The target is probable N-acetyltransferase 14, a bacterial protein, shown here as what may be a single domain: MLTFECISQFPRGTLADHLADAYSFSADCRTYWAQDWREYDDFFFAHPRIADRCGFVTVLDGMPVGHITWDPRSAPDLVILGHNCIRTAYKGQGLGKAQLQEAIRRIRMTGARRITVTTNALLLPAQRNYEGAGFIRQGERENTETPFAGSYIDYELML

The starting design is a 65-residue minibinder: MRRRRFSEEESVKYFLYYLFLFLFGGGHITPEEREDFLEARRRLERRGRVSEAIDFFILYLSAII

Backbone model:
Amino acid sequence: MLTFECISQFPRGTLADHLADAYSFSADCRTYWAQDWREYDDFFFAHPRIADRCGFVTVLDGMPVGHITWDPRSAPDLVILGHNCIRTAYKGQGLGKAQLQEAIRRIRMTGARRITVTTNALLLPAQRNYEGAGFIRQGERENTETPFAGSYIDYELML
Amino acid sequence: MRRRRFSEEESVKYFLYYLFLFLFGGGHITPEEREDFLEARRRLERRGRVSEAIDFFILYLSAII
Repeated sequence: MLTFECISQFPRGTLADHLADAYSFSADCRTYWAQDWREYDDFFFAHPRIADRCGFVTVLDGMPVGHITWDPRSAPDLVILGHNCIRTAYKGQGLGKAQLQEAIRRIRMTGARRITVTTNALLLPAQRNYEGAGFIRQGERENTETPFAGSYIDYELML
Repeated sequence: MRRRRFSEEESVKYFLYYLFLFLFGGGHITPEEREDFLEARRRLERRGRVSEAIDFFILYLSAII
């Protein structure tokens, strides 16, 4: 059974652990972003009202398998998707698609007019999920100084 | 690529502006933007004002969600 649960119901470290797992292919990436992911996790667990309204954890058969968050600062004009990941062991089962569709459903219900997201040119499954959900590629930006070498790809969904 | 120099008032403004980009950015924040955020945060830390700035940020978010 697939459910989408409040972030505040999970242990501190859950979000950072998902991100570290998503970059398990690259020690350089984990080193570069480890502090960023700790601060992200710390922020959301310190502020459960924000976490529970601006994200969720995806649960499959009682197991946390991933999460997504979003930035509401420009609502109702615009909501920006934040981190969006599925644990490596659970990839390839349509869970990323289901997670994204539930996030879109919740954001639409707030009255938002559009959603944007940025991903990496090397993350082909993520690009397919955004395009399959109706996001339109807006452009590509150079990325020359991070250990994850792909360009940034910008997407937009009109609601 | 020149680093921005911030007055104290600008440090609060840019810390708050970049805080969500830093937290939610998913890797799309540029290294220059990330360094500007970290510099703004360091300036606030030296003045003991990070907690105040975060309190304003939390109030803002609570009003719009």

The site spans a helical surface carrying target D36, E39, Y40, F43 and F44, a patch around target W70, D71, P72 and R73, and an edge near target E145 and Y152. The binder initially meets it with three helices and the loop after helix 1. Every structure and every effect on binding described here comes from a prediction model, and none is measured. Each trial mutates the incumbent, the leading design at that point, and is compared with it.

Trial 1 combines F20Y in helix 1 with H28M in the loop and gives a predicted loss. Binder F20 lies against target D71, P72 and R73, and binder H28 against target T118 and Y152. The variant cannot be placed reliably, so it is unclear whether the added hydroxyl or the missing imidazole matters. The starting design remains the incumbent.

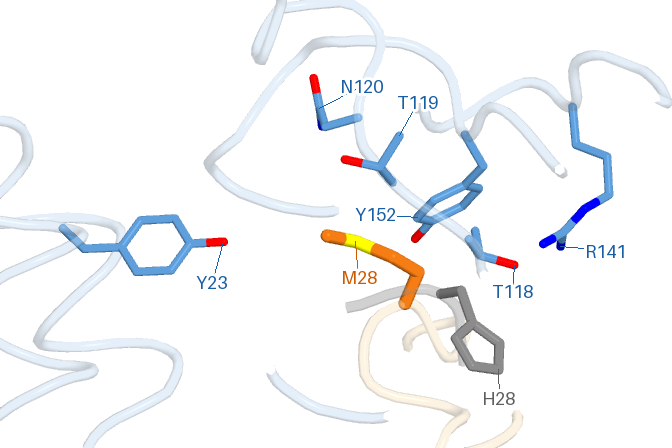
H28M, with the old side chain in gray, the new one in orange and target residues, including T118 and Y152, in blue. Here and below, any dashes link polar atoms that lie close in one sampled model; a bond that most other predictions lack is treated as absent in the text.

In trial 2, S11A, G26Q and I58A produce a predicted gain and are all carried forward. Binder position 11 has no consistent target contact either way. In the loop, glutamine rests against target H83, which glycine only grazed. On helix 3, alanine keeps target F43 and H47 but gives up I50. The added reach of glutamine may help, although its effect is not isolated.

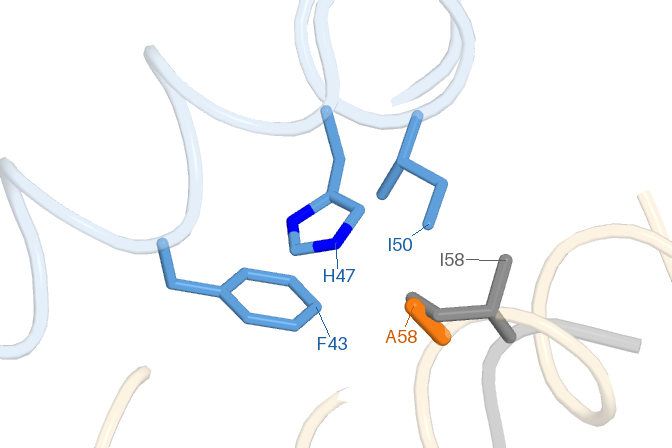
I58A beside target F43, H47 and I50.

Trial 3 tests H28N alone, and the resulting predicted gain makes it the incumbent. Histidine hydrogen-bonds to target T118, whereas asparagine only brushes T118 and I80. Meanwhile binder L19 and F20 gain contact with target F43, and binder F24 with target Y40. The smaller loop residue may let helix 1 settle against these aromatic rings.

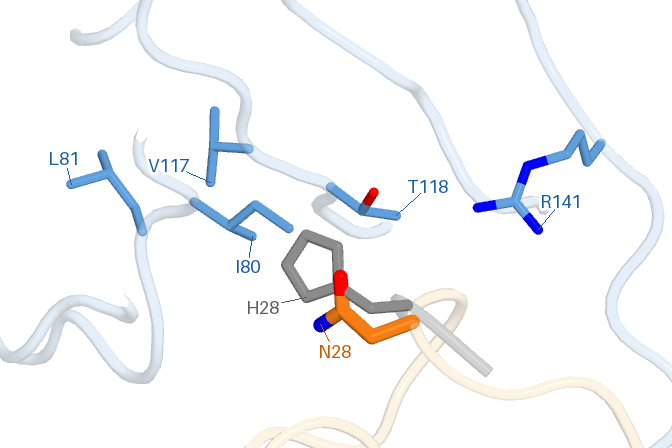
H28N near target I80 and T118.

F20E and L61R, in trial 4, cause a large predicted loss and are discarded. Binder F20 contacts target F43, F44 and D71, while L61, on helix 3, covers target I50 and P72. No dependable arrangement emerges for the variant. Both mutations put charge against largely nonpolar surface, where shedding water is likely to be costly.

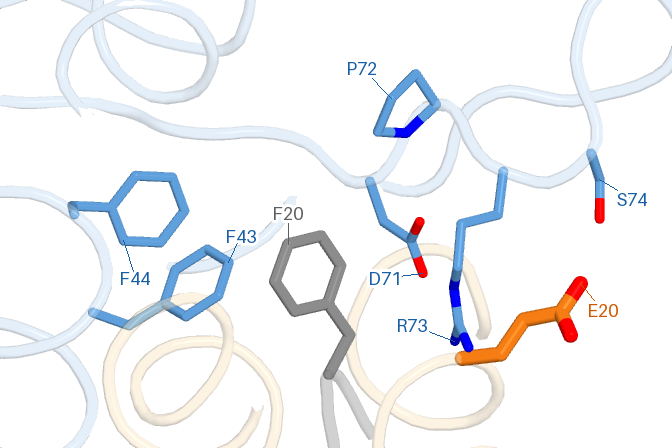
F20E laid onto the earlier design's pose, near target F43, F44 and D71.

Trial 5 pairs F24M with F57I, for a large predicted loss that leaves the incumbent unchanged. On helix 1, methionine retains target F44, T69, W70 and G82 and gains a backbone hydrogen bond with H83, but loses Y40 and D71. On helix 3, isoleucine scarcely reaches target F43 and R73, which phenylalanine covered. A flexible chain may fill the space at position 24 less well than a flat ring, but either mutation could contribute.

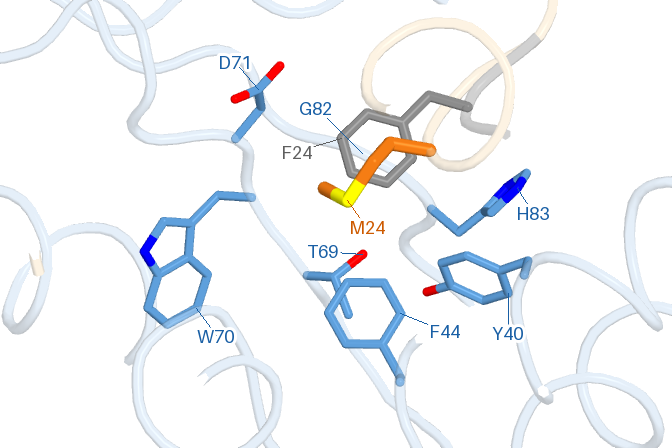
F24M among target Y40, F44, W70, D71 and H83.

Trial 6 introduces L21D and D55S; the predicted loss is large, and neither is kept. Binder L21, in helix 1, only skims target R73, and D55, in helix 3, has no regular target partner. These contacts do not explain why the variant has no well-defined placement.

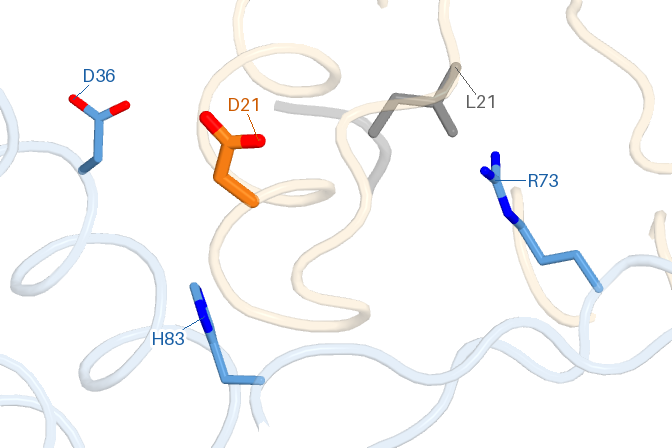
L21D laid onto the earlier design's pose, near target D36, R73 and H83.

With F22V and R41K, trial 7 yields a predicted gain and a new incumbent. On helix 1, phenylalanine contacts target E39, while the smaller valine fits against D36, E39 and Y40. On helix 2, lysine makes only marginal contact with target E39, where arginine formed a salt bridge. The binder shifts, adding a hydrogen bond from its Y18 to target D36 and contact between its F24 and target P72. The benefit may come from this reseating.

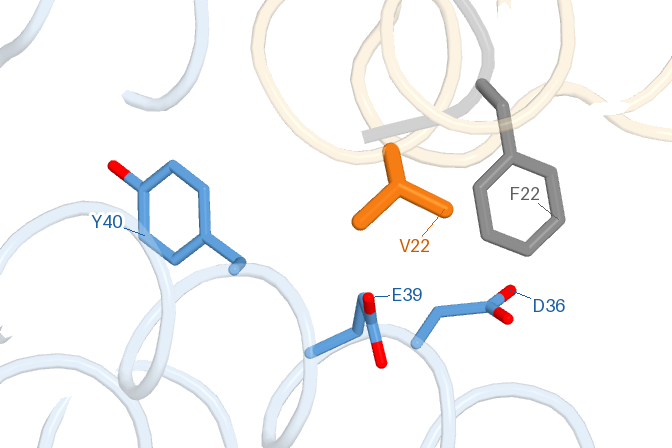
F22V against target D36, E39 and Y40.

Trial 8 makes F57V and I65L, and both are retained after a predicted gain. Binder V57 still contacts target F43, so a ring appears dispensable there. At the binder's C-terminus, leucine keeps target I50, R53 and P72, adds C54 and forms a backbone hydrogen bond to R53. Its branch point, farther from the backbone, may suit this patch better.

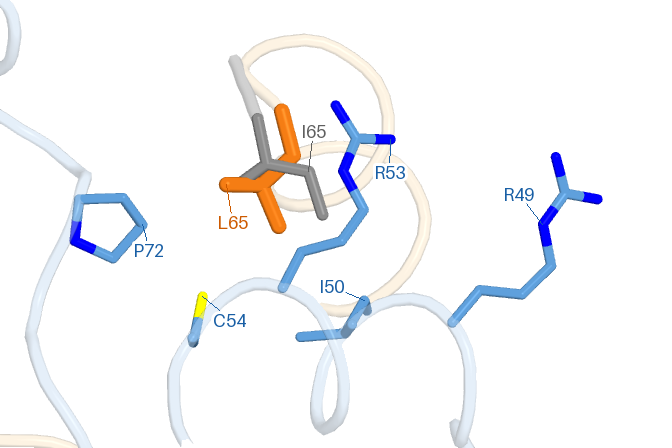
I65L among target I50, R53, C54 and P72.

R34A and A58K together bring a large predicted loss in trial 9 and are dropped. Binder R34, on helix 2, forms a salt bridge with target D36, lies along Y32 and hydrogen-bonds to its backbone. Alanine cannot supply these side-chain interactions, and lysine at binder position 58 may crowd target F43 and H47. The variant's position is too uncertain to check either idea.

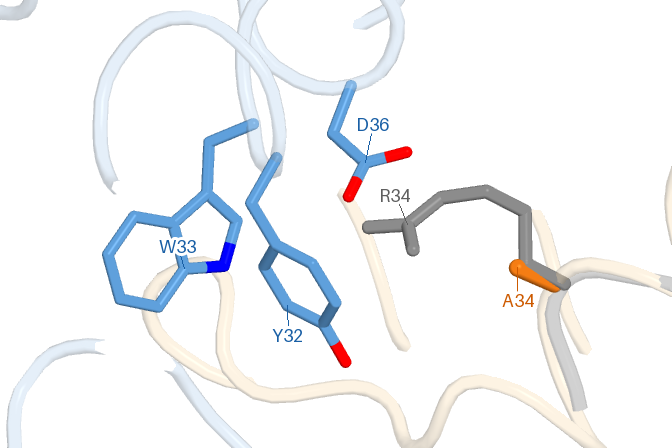
R34A laid onto the earlier design's pose, near target Y32 and D36.

Trial 10 applies N28Q, P31E and R34K, giving a large predicted loss; the incumbent stands. Binder N28 by now hydrogen-bonds to target Y152, and P31, on helix 2, rests against target Y32 and E145. No reliable complex is obtained. Glutamate might repel target E145, and lysine keeps the charge of binder R34 without its flat, hydrogen-bonding guanidinium group, but the effects cannot be separated.

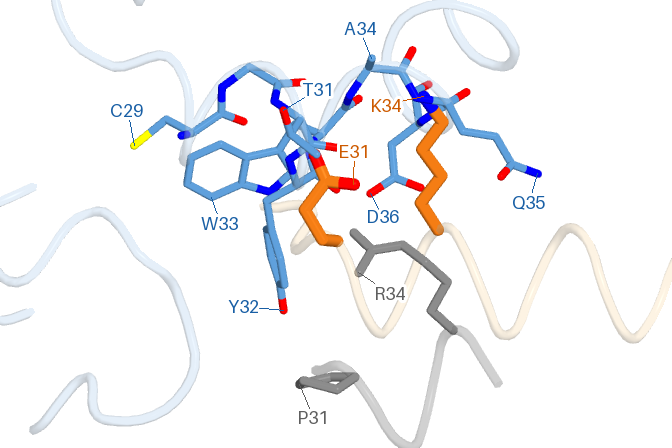
R34K and P31E laid onto the earlier design's pose, near target Y32, W33 and D36.

In trial 11, the loop mutations G27N and I29F deliver a predicted gain and join the incumbent. Asparagine preserves the backbone hydrogen bond to target W33 and adds a hydrogen bond to D36, a natural partner for its amide. Phenylalanine, like isoleucine, bonds through its backbone to target Y32. Binder Q26 also gains a hydrogen bond to target D71 while losing one to the T118 backbone. The new polar pairings plausibly steady the loop.

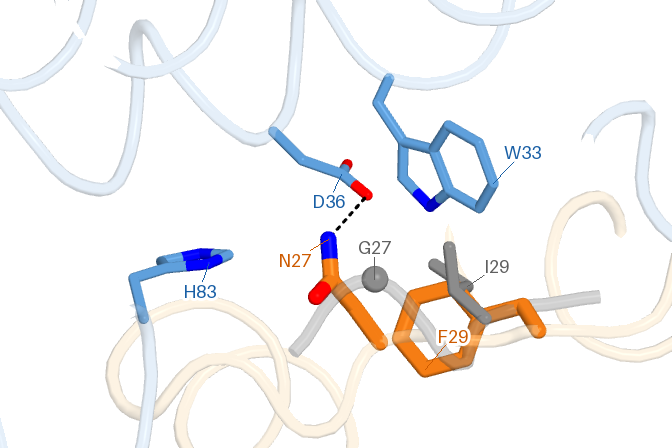
I29F and G27N near target W33, D36 and H83.

Trial 12, F20L with S62D, leaves predicted binding essentially unchanged and is not adopted. Leucine lies against target R73 as phenylalanine does. On helix 3, aspartate forms a salt bridge with target R49, where serine only grazed I50. Binder position 20 seems to tolerate another nonpolar residue, and the added charge pair brings no net benefit in this combination.

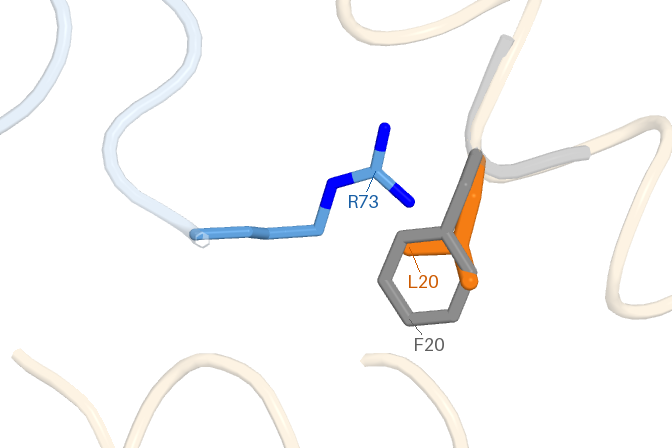
F20L beside target R73.

A trial of L19H and R34Y, trial 13, ends in a large predicted loss and is set aside. On helix 1, histidine keeps little of leucine's contact with target E39. Tyrosine loses both the salt bridge to target D36 and the contact with Y32, and binder Q26 and N27 lose hydrogen bonds to target D71 and W33. This suggests that arginine helps hold the neighboring loop in place.

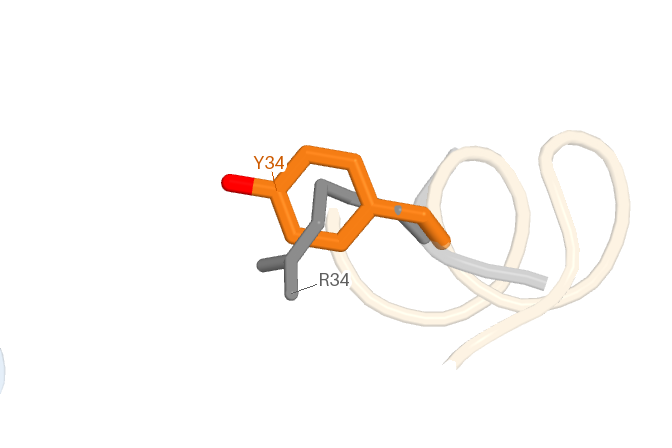
R34Y, with the old binder laid onto the new pose and no target residue close enough to be drawn.

Trial 14 combines V22I and F24Y, and the predicted loss is large, so neither is retained. Binder V22 sits against target D36 and E39, and F24 among target F44, W70, D71 and P72. Each mutation adds just one heavy atom, yet the binder can no longer be positioned with confidence. One or both sites may have little spare room.

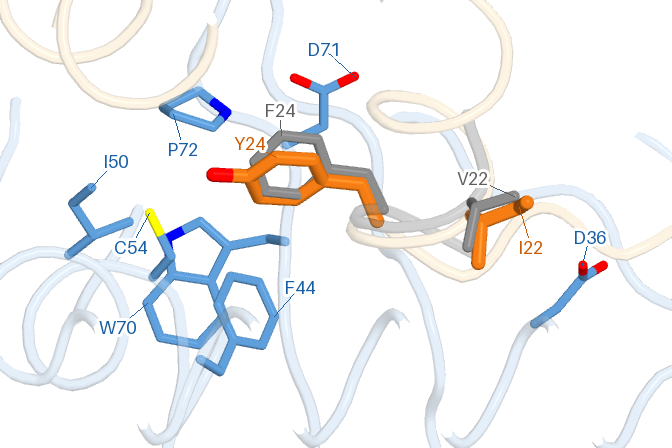
F24Y and V22I laid onto the earlier design's pose, near target D36, F44, W70 and P72.

R34T and S62A, in trial 15, incur a large predicted loss and are rejected. The variant's placement is unresolved, but threonine is uncharged and too short to replace arginine against target Y32 and D36. Binder S62 hardly contacts target I50, which makes R34T the likelier cause.

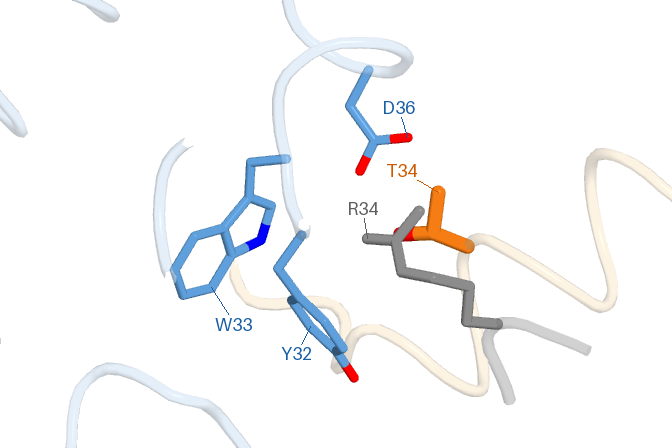
R34T laid onto the earlier design's pose, near target Y32 and D36.

Trial 16 substitutes F20H and F24R, with a large predicted loss and no change of incumbent. The binder's two phenylalanines cover target R73 and the pocket lined by F44, W70 and P72. No trustworthy complex results. Both replacements are more polar, and burying arginine in that pocket is probably unfavorable despite nearby target D71.

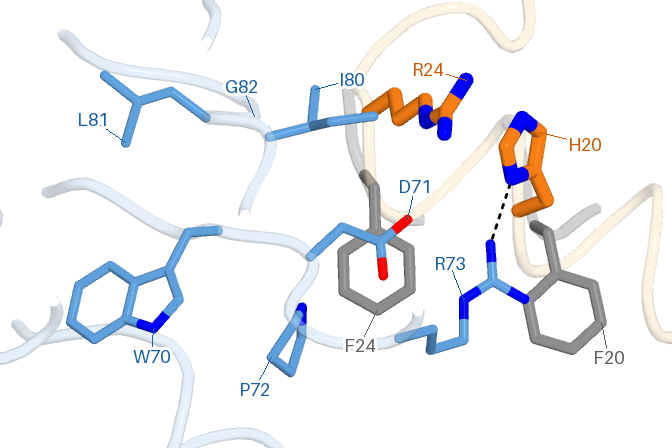
F24R and F20H near target W70, D71, P72 and R73.

In trial 17, A58K, L61K and I64L on helix 3 lead to a large predicted loss and are not kept. The original residues form a nonpolar face against target F43, H47, I50, P72 and R73. The variant finds no convincing position. As in trials 4 and 9, a long cationic side chain on this face is a plausible cause; the conservative I64L cannot be judged separately.

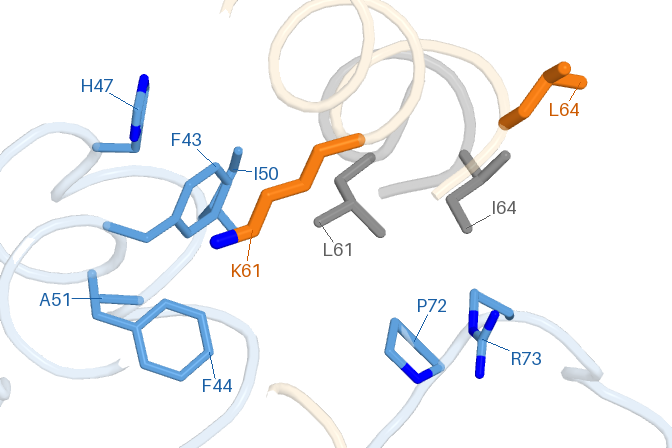
L61K and I64L laid onto the earlier design's pose, near target F43, I50, P72 and R73.

Trial 18 tests F29W and P31L, which give a large predicted loss and are discarded. Tryptophan keeps the backbone hydrogen bond to target Y32, while leucine contacts Y32 in place of proline's partner, E145. Binder L19 and V22 lose target E39, and binder F24 loses target F44. Extra bulk or the loss of proline's rigidity may disturb the seating of helix 1.

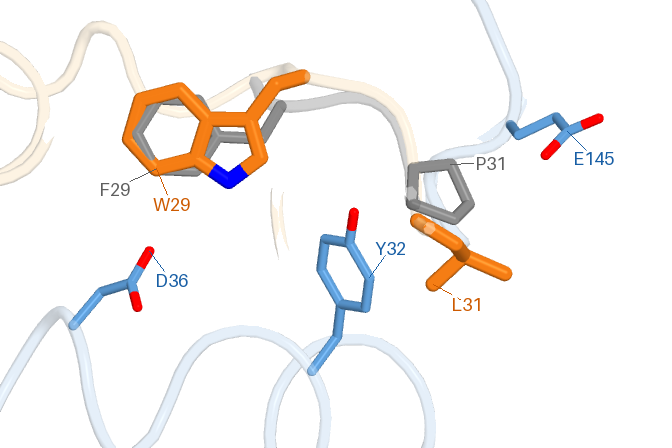
F29W and P31L near target Y32, D36 and E145.

The best design overall comes from trial 11, with a confidently modelled interface and a large predicted gain over the start. It carries S11A, F22V, G26Q, G27N, H28N, I29F, R41K, F57V, I58A and I65L: MRRRRFSEEEAVKYFLYYLFLVLFGQNNFTPEEREDFLEAKRRLERRGRVSEAIDFVALYLSAIL

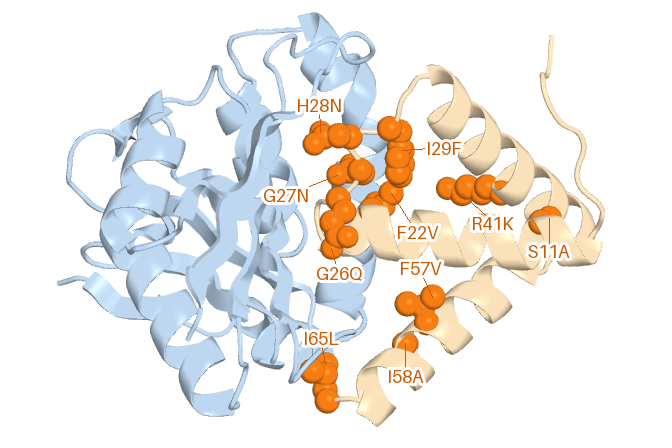
The whole final complex, with the target in pale blue, the binder in pale orange and side chains that differ from the start as orange spheres.

For this target, the predictions favor a nonpolar center bordered by specific polar contacts, although only H28N is tested alone. Helix 1 does best with phenylalanine at position 24 against target F44, W70 and P72, phenylalanine or leucine at 20 against target R73, and compact valine at 22. Helix 3 and the C-terminus present V57, A58, L61, I64 and L65 to the surface around target F43, I50 and P72. In the binder's loop, the amides Q26, N27 and N28 meet target D71, D36 and Y152, respectively. Helix 2 supplies P31 beside target E145, K41 in a final salt bridge with target E39, and R34 against target Y32 and D36.

The predictions argue against replacing binder F24 or R34, since every variant that does so shows a large loss. They also disfavor polar residues at binder position 20, long cationic residues at 58 and 61, and replacement of P31.